User: My target is the CRISPR-associated protein Csx16 from Betaproteobacteria, and my binder is an antibody Fv.

Target sequence: MKTYLITRHPGAVAWFQQQGIQIDQHLPHLNAAQIAPQDKVYGSLPIHLAAQICAIGAEYWHLSLDMPPQLRGQELSATQLNTINARLERFVVTSP

Starting design: VH: EVQLQQSGPELEKPGASVKISCKASGYDFTSYTMNWVKQSNGKSLEWIGNIYPYFALPSYNQKFKGRATLTVDKSSSTAYMQLKSLTSEDSAVYYCARSKVFKPKLEYWGQGTTLTVSS VL: DIQMTQSPASLSASVGETVTITCRASKNIKNRLAWYQQKQGKSPQLLVYNADKLAEGVPSRFSGSGSGTQFSLKINSLQPEDFGSYYCQHYLNLPLTFGGGTKLEIK

The predicted pose of the binder on its target:
Amino acid sequence: MKTYLITRHPGAVAWFQQQGIQIDQHLPHLNAAQIAPQDKVYGSLPIHLAAQICAIGAEYWHLSLDMPPQLRGQELSATQLNTINARLERFVVTSP
Amino acid sequence: EVQLQQSGPELEKPGASVKISCKASGYDFTSYTMNWVKQSNGKSLEWIGNIYPYFALPSYNQKFKGRATLTVDKSSSTAYMQLKSLTSEDSAVYYCARSKVFKPKLEYWGQGTTLTVSS
Amino acid sequence: DIQMTQSPASLSASVGETVTITCRASKNIKNRLAWYQQKQGKSPQLLVYNADKLAEGVPSRFSGSGSGTQFSLKINSLQPEDFGSYYCQHYLNLPLTFGGGTKLEIK
């Protein structure tokens, strides 16, 4: 089992470092060929990529934010992510 | 082979600034975090901070925040630690050390750089 | 910040003896504990990680144990090349902090 963080956001990387969450590898883009069954994938993936992760048999853990409209599109620090309730939520996403 | 080659000894006066380099080779520089550690009196070890070169993203020990600045030059695979407003308390050996981004055990160490701050 | 309390501060032993160094964390750090060896005039070198895993090339006479807040480093059948200083360090989260060190001297 390996754990991946998929993000292009430096604040997310800093947030994970501060939480002490075990991550084996950071990738800026999903490389589905690297993902094996029972791996963990953290990120804020588009729904179809989250579905692909789940179809492989890996766990998808979403970095969920209570984003106020005023902050959308802004680069947020790890401290700012905490103020908007950054948390990890597991989703199982399937395609019909 | 992973190697971390630090710049040579520094002699400075109080109030000055110093910039120590750490040239990395033998691995993908942007895939690992570079840490900086101070060793005082040949004994005490203190973590200064680290930097993730992919984003040039630093993290600092609160004790050194505002005085230490961590940077990287990706093209030369070199990390830098700048320390300003030097005092005699800053006289120490400074190490760079590589770790994984999220598992910051210090796997490979540079040879150390001696800083002497005297009036 | 997590404080690391290491004991003893110094230790004398003869070649062939077994020695144990201890490290206590002020908070539960799970198994996120490393041990470093520093020989006189050299930089530290990783010896043990995840509390009980030997780094590459480390002799099997070294062993780490513990979890949570209590950790030990054991050196069986002490060799002349084993004296120097030993440090524990947690890496549960930032900042990283070190124990005060143990100087191991030959009798």
């Amino acid at each position: 089992m390996k754990t991946y963080l998929i993000t292009r956001h430096p604040g997310a990387v800093a947030w994970f470092q501060q939480q002490g969450i075990q991550i084996d590898q950071h990738l800026p883009h999903l490389n589905a060929a690297q993902i094996a069954p029972q791996d963990k994938v953290y990120g804020s993936l588009p729904i179809h990529l989250a579905a692909q992760i789940c179809a492989i048999g890996a766990e998808y853990w979403h970095l969920s934010l209570d984003m106020p409209p005023q902050l959308r599109g802004q680069e947020l620090s790890a401290t700012q992510l905490n103020t908007i309730n950054a948390r990890l939520e597991r989703f199982v996403v399937t395609s019909p | 082979e992973v190697q971390l080659q630090q710049s040579g000894p520094e002699l400075e006066k109080p109030g000055a600034s110093v910039k120590i380099s750490c040239k990395a080779s033998g691995y993908d520089f942007t895939s690992y975090t570079m840490n900086w550690v101070k060793q005082s009196n040949g004994k005490s070890l203190e973590w200064i901070g680290n930097i993730y070169p992919y984003f040039a993203l630093p993290s600092y020990n609160q004790k050194f925040k505002g005085r230490a600045t961590l940077t990287v030059d990706k093209s030369s695979s070199t990390a830098y630690m700048q320390l300003k407003s030097l005092t005699s308390e800053d006289s120490a050996v400074y190490y760079c050390a590589r770790s994984k981004v999220f598992k910051p055990k210090l796997e490979y160490w540079g040879q150390g750089t001696t800083l002497t701050v005297s009036s | 910040d997590i404080q690391m309390t290491q004991s003893p501060a110094s230790l004398s032993a003869s070649v062939g003896e077994t020695v144990t160094i201890t490290c206590r964390a002020s908070k539960n750090i799970k198994n996120r504990l490393a041990w470093y060896q520093q020989k006189q005039g050299k930089s530290p070198q990783l010896l043990v990680y995840n509390a009980d895993k030997l780094a590459e090339g480390v002799p099997s006479r070294f062993s780490g144990s513990g979890s949570g807040t209590q950790f030990s480093l054991k050196i069986n059948s002490l060799q002349p090349e084993d004296f120097g200083s030993y440090y524990c360090q947690h890496y549960l989260n930032l900042p990283l902090t070190f124990g005060g060190g143990t100087k191991l001297e030959i009798k």

Where is the binding site?

Expert: It covers a target helix carrying P10, V13 and Q17, the loop from G20 to D24, and strand residues including L5 and H26. All structures and binding outcomes here are computed estimates, and none has been measured. Numbering is sequential along each chain, and the template is the best design so far.

User: Heavy Y54 rests against target H26 and P28. Could Y54→L boost affinity?

Expert: No, predicted binding stays level, so the template keeps tyrosine. Leucine only grazes H26, while heavy L57 loses target A14 and heavy F102 loses H26. The ring at 54 seems dispensable.

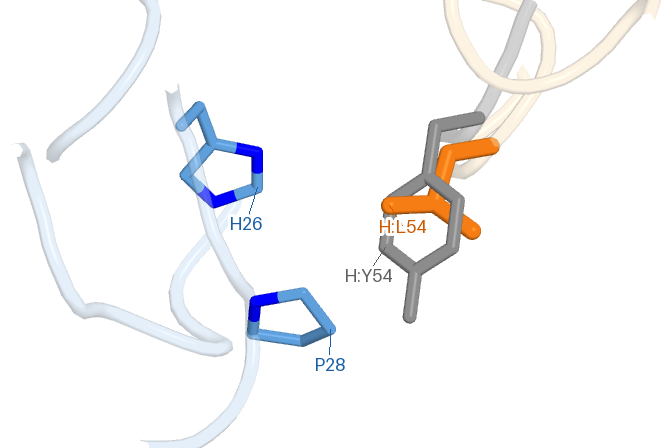
Heavy Y54→L by target H26 and P28, with the old side chain gray, the new one orange and target residues blue. Here and below, any dashes link polar atoms that lie close in one sampled model; the text goes by what most predictions agree on, which may be fewer bonds.

User: Heavy T33 just brushes target Q17. Tighter or looser binding after T33→N?

Expert: Neither, really, in the prediction, and threonine stays. Asparagine hydrogen-bonds to Q17, but the heavy V101 backbone stops doing so and heavy F102 loses target H26. The gain and losses may cancel.

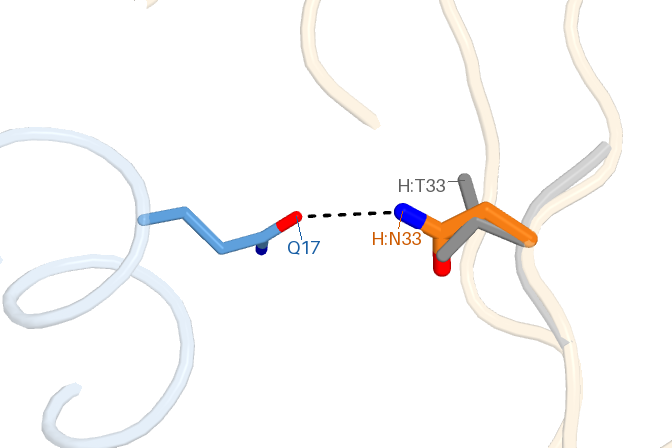
Heavy T33→N beside target Q17.

User: Heavy Y52 lies against target V13 and H26 and hydrogen-bonds to H26. Does Y52→H give the target a stronger partner than the template?

Expert: No, a far weaker one is predicted, and it is dropped. No reliable pose emerges, but the shorter histidine may be unable to supply both the packing and the bond.

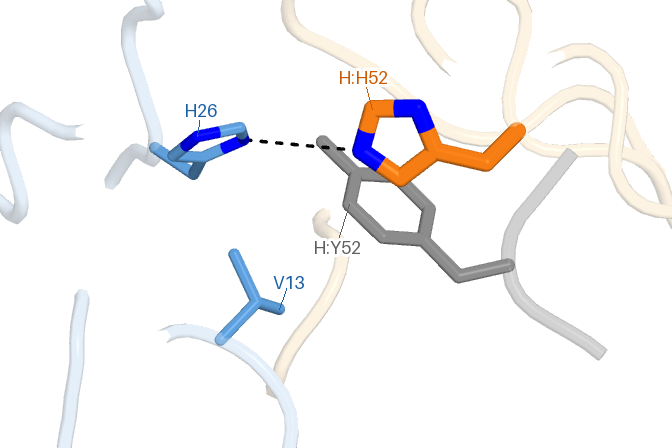
Heavy Y52→H with target V13 and H26.

User: Heavy F102 nestles among target L5, V13, F16, Q17, I23 and H26, and light R32 meets target Q22. Does heavy F102→I with light R32→Y weaken the interaction?

Expert: Yes, the modelled interaction weakens greatly, and neither is kept. The binder's placement becomes uncertain. Removing a ring from that largely hydrophobic pocket is a plausible cause, though this round cannot separate the substitutions.

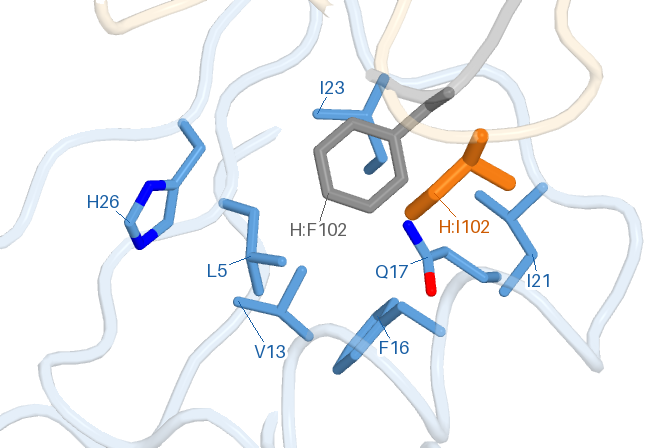
Heavy F102→I among target L5, V13, F16 and I23.

User: Heavy F55 covers target R8, H9, P10, V13 and H26. Could F55→Y boost binding?

Expert: No, predicted binding falls sharply, so phenylalanine stays. There is no dependable pose to inspect, but the added hydroxyl may crowd a close fit or be buried without a partner.

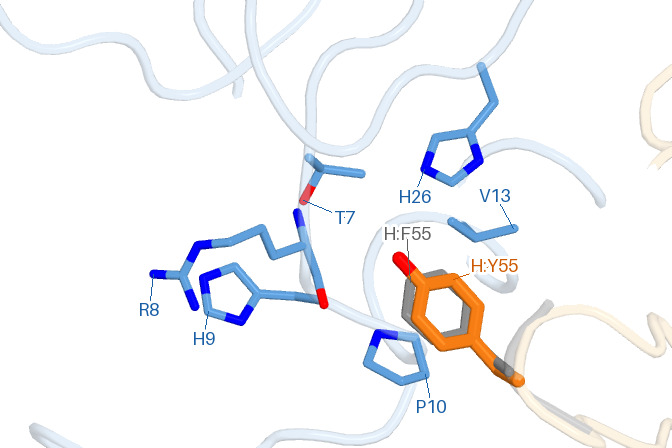
Heavy F55→Y near target R8, H9, P10, V13 and H26.

User: Tighter or looser after heavy Y52→N and Y54→L together? The first tyrosine touches target V13 and H26, the second H26 and P28.

Expert: Far looser, by prediction, and the template stands. No convincing pose results. Since Y54→L alone is tolerated, losing Y52 is the likelier cause.

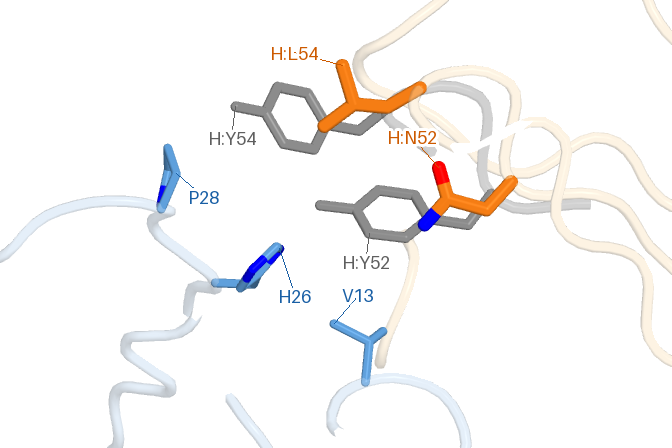
Heavy Y52→N and Y54→L with target V13, H26 and P28.

User: Light L94, in CDR-L3, hardly reaches target Q17. Does L94→F make a stronger partner?

Expert: Yes, a stronger one is predicted, and it becomes the template. The ring lies against Q17, and its broader surface probably helps, even though heavy K103 loses its salt bridge to target D24.

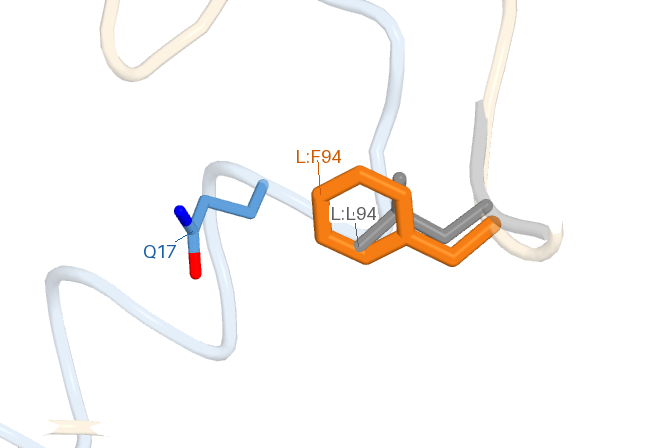
Light L94→F beside target Q17.

User: Heavy Y52 and F55 share target V13 and H26, and F55 also covers R8 through P10. Does Y52→Q with F55→L weaken the interaction?

Expert: Yes, severely in the model, so both are discarded. With no trustworthy pose, I can only infer that these side chains cannot replace two flat rings. Their separate effects are unknown.

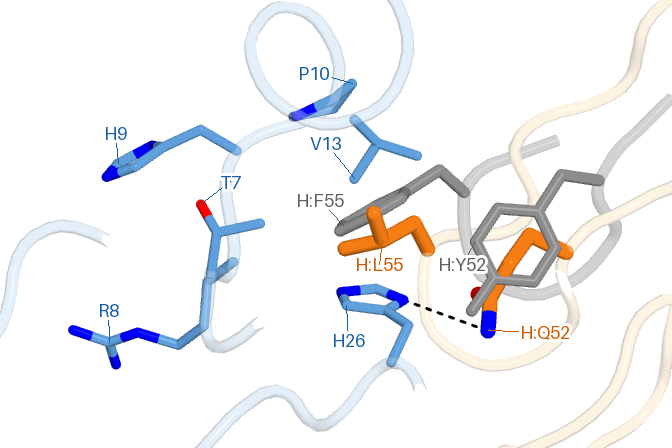
Heavy Y52→Q and F55→L near target P10, V13 and H26.

User: Could heavy F102→Y boost affinity in its pocket by target L5, F16 and I23?

Expert: No, computed affinity drops steeply, and F102 stays. The pose is unresolved, but a hydroxyl would plausibly be costly to bury among those nonpolar side chains.

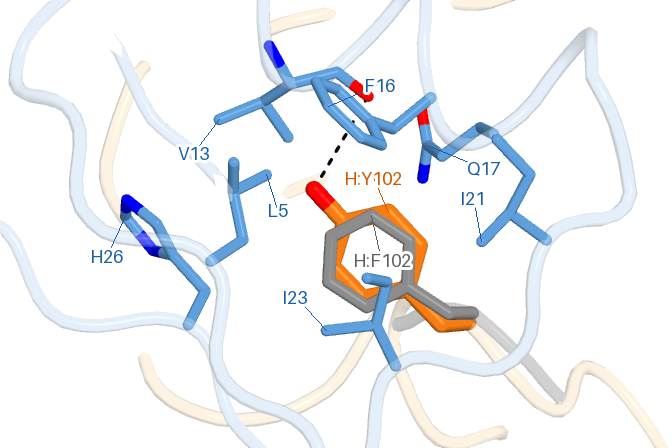
Heavy F102→Y among target L5, V13, F16 and I23.

User: Heavy K105 has no stable target contact, and light R32 now only skims target Q22. Tighter or looser after heavy K105→A with light R32→K?

Expert: Looser, the prediction says, so neither carries forward. Contacts at both positions look much the same, but heavy K103 loses its packing against Q22. The effect may be indirect and could come from either substitution.

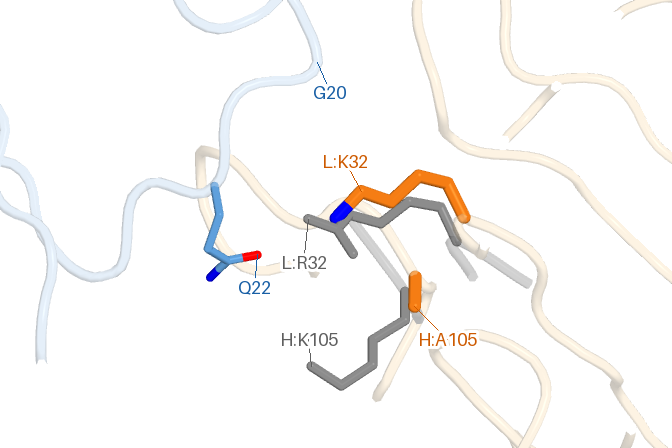
Light R32→K and heavy K105→A with target G20 and Q22.

User: Light F94 leans on target Q17. Does F94→Q give the target a stronger partner?

Expert: No, a weaker one is expected, and the template holds. Glutamine only brushes target Q17 and Q18. The salt bridge from heavy K103 to target D24 returns, but apparently cannot offset the lost packing.

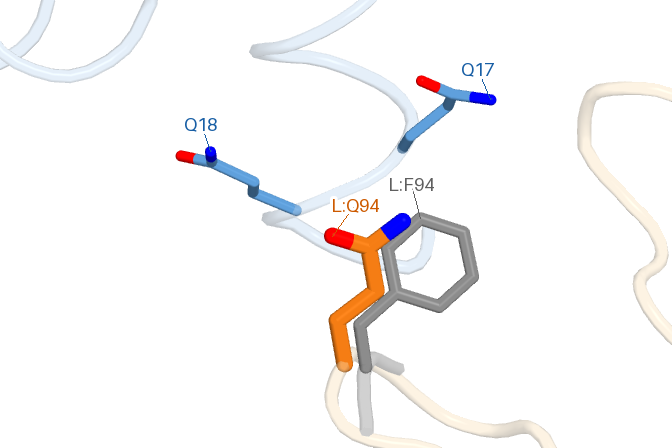
Light F94→Q beside target Q17 and Q18.

User: Heavy L57 sits on target P10, V13 and A14. Does L57→Q weaken the interaction?

Expert: Yes, predicted binding weakens, so leucine remains. Glutamine keeps only P10, heavy Y54 loses target H26, and heavy V101 stops packing against target Q17, although the D24 salt bridge reappears. A polar amide probably suits this nonpolar helix face poorly.

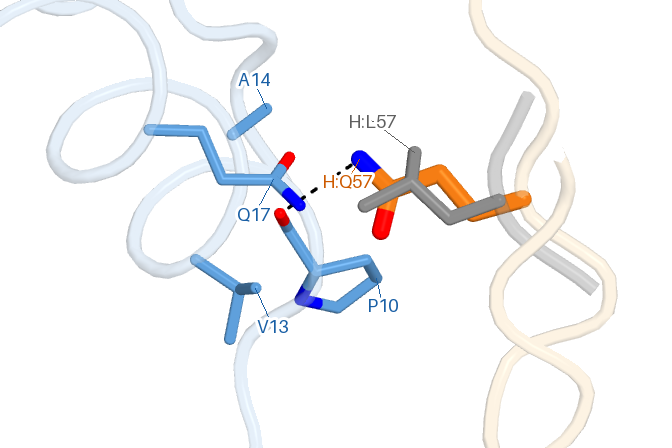
Heavy L57→Q with target P10, V13 and A14.

User: Heavy T33 grazes target Q17, while heavy Y52 contacts target V13 and bonds to H26. Could T33→M with Y52→F boost binding?

Expert: No, modelled binding is far weaker, and the pair is dropped. No reliable pose is found. Losing the tyrosine hydroxyl may break the H26 bond, but methionine's bulk could also be responsible.

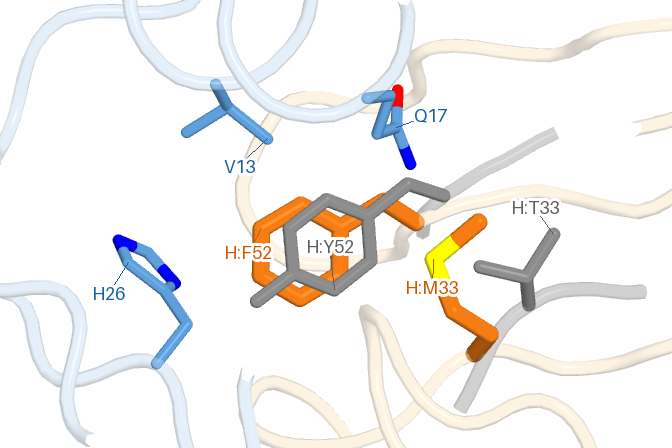
Heavy T33→M and Y52→F with target V13, Q17 and H26.

User: Tighter or looser after heavy F102→I alone, where the ring meets target L5, V13, F16 and I23?

Expert: Much looser, as computed, so F102 is retained. The pose is again uncertain, and this substitution could by itself explain the earlier loss with light R32→Y. Given the tyrosine result, the pocket seems to need a flat, wholly nonpolar ring.

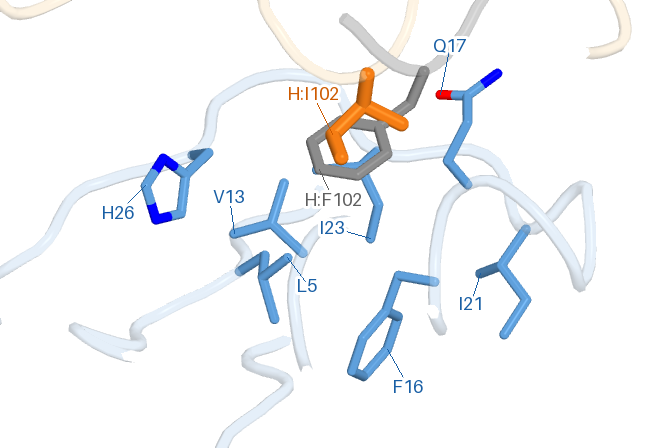
Heavy F102→I with target L5, F16, I23 and H26.

User: Light R32 makes only glancing contact with target Q22. Does R32→F make a stronger partner than the template?

Expert: Yes, predicted binding is stronger, and F32 joins light F94 in the template. The ring still only skims Q22, so its own contacts do not explain the gain. Light K30 now hydrogen-bonds to the target G20 backbone while heavy L57 loses target A14, perhaps reflecting a small shift in seating.

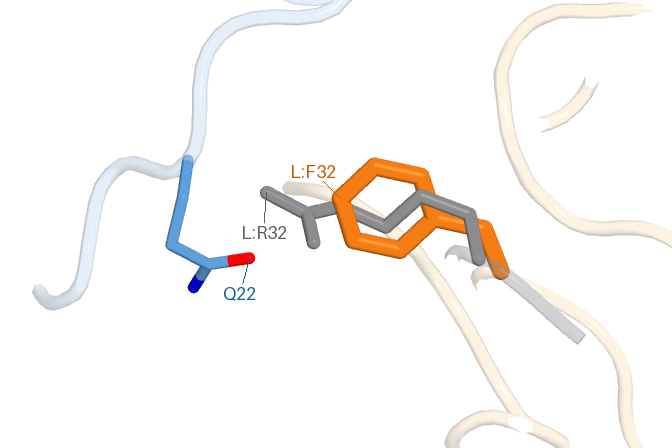
Light R32→F beside target Q22.

User: Heavy K103 lies against target G20 and Q22 and bonds to the I21 backbone, and light F94 rests on target Q17. Does heavy K103→N with light F94→L weaken the interaction?

Expert: No, the predicted interaction tightens, and both enter the template. N103 hydrogen-bonds to the backbone of target I21 and I23. Light L94 packs against Q17 and makes a backbone-to-backbone bond with it, while light F32 settles onto Q22. A short amide may suit the target's loop backbone, but neither substitution is tested alone on this template.

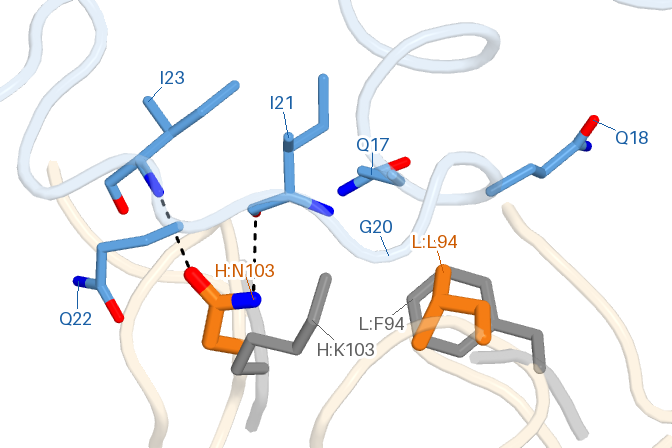
Heavy K103→N and light F94→L with target Q17, I21, Q22 and I23.

User: Which design is best overall?

Expert: The one with heavy K103→N and light R32→F, with light 94 back to its original leucine. It is predicted to bind far better than the start, with a confidently modelled interface.

Final design: VH: EVQLQQSGPELEKPGASVKISCKASGYDFTSYTMNWVKQSNGKSLEWIGNIYPYFALPSYNQKFKGRATLTVDKSSSTAYMQLKSLTSEDSAVYYCARSKVFNPKLEYWGQGTTLTVSS VL: DIQMTQSPASLSASVGETVTITCRASKNIKNFLAWYQQKQGKSPQLLVYNADKLAEGVPSRFSGSGSGTQFSLKINSLQPEDFGSYYCQHYLNLPLTFGGGTKLEIK

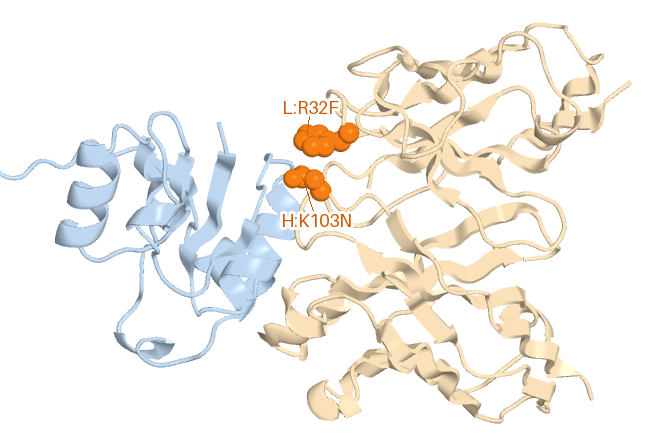
The final complex, with the target pale blue, the binder pale orange and side chains that differ from the start as orange spheres.

User: What does this target want from a binder?

Expert: The predictions favor a heavy-chain aromatic core: F102 in the pocket by target L5, F16 and I23, F55 over target R8 through P10, and Y52 bonding to target H26. Nonpolar heavy L57 suits the helix face, while heavy 54 tolerates leucine and heavy 33 asparagine.

Around that core, they favor light F32 by target Q22, leucine or phenylalanine at light 94 against target Q17 depending on the surrounding residues, and hydrogen bonds to the target backbone, made in the best design by heavy N103 and light K30, N93 and L94.

They argue against adding hydroxyls to heavy F55 or F102, shrinking the core rings, or placing glutamine at heavy 57 or light 94. A salt bridge to target D24 does not appear worth sacrificing packing for.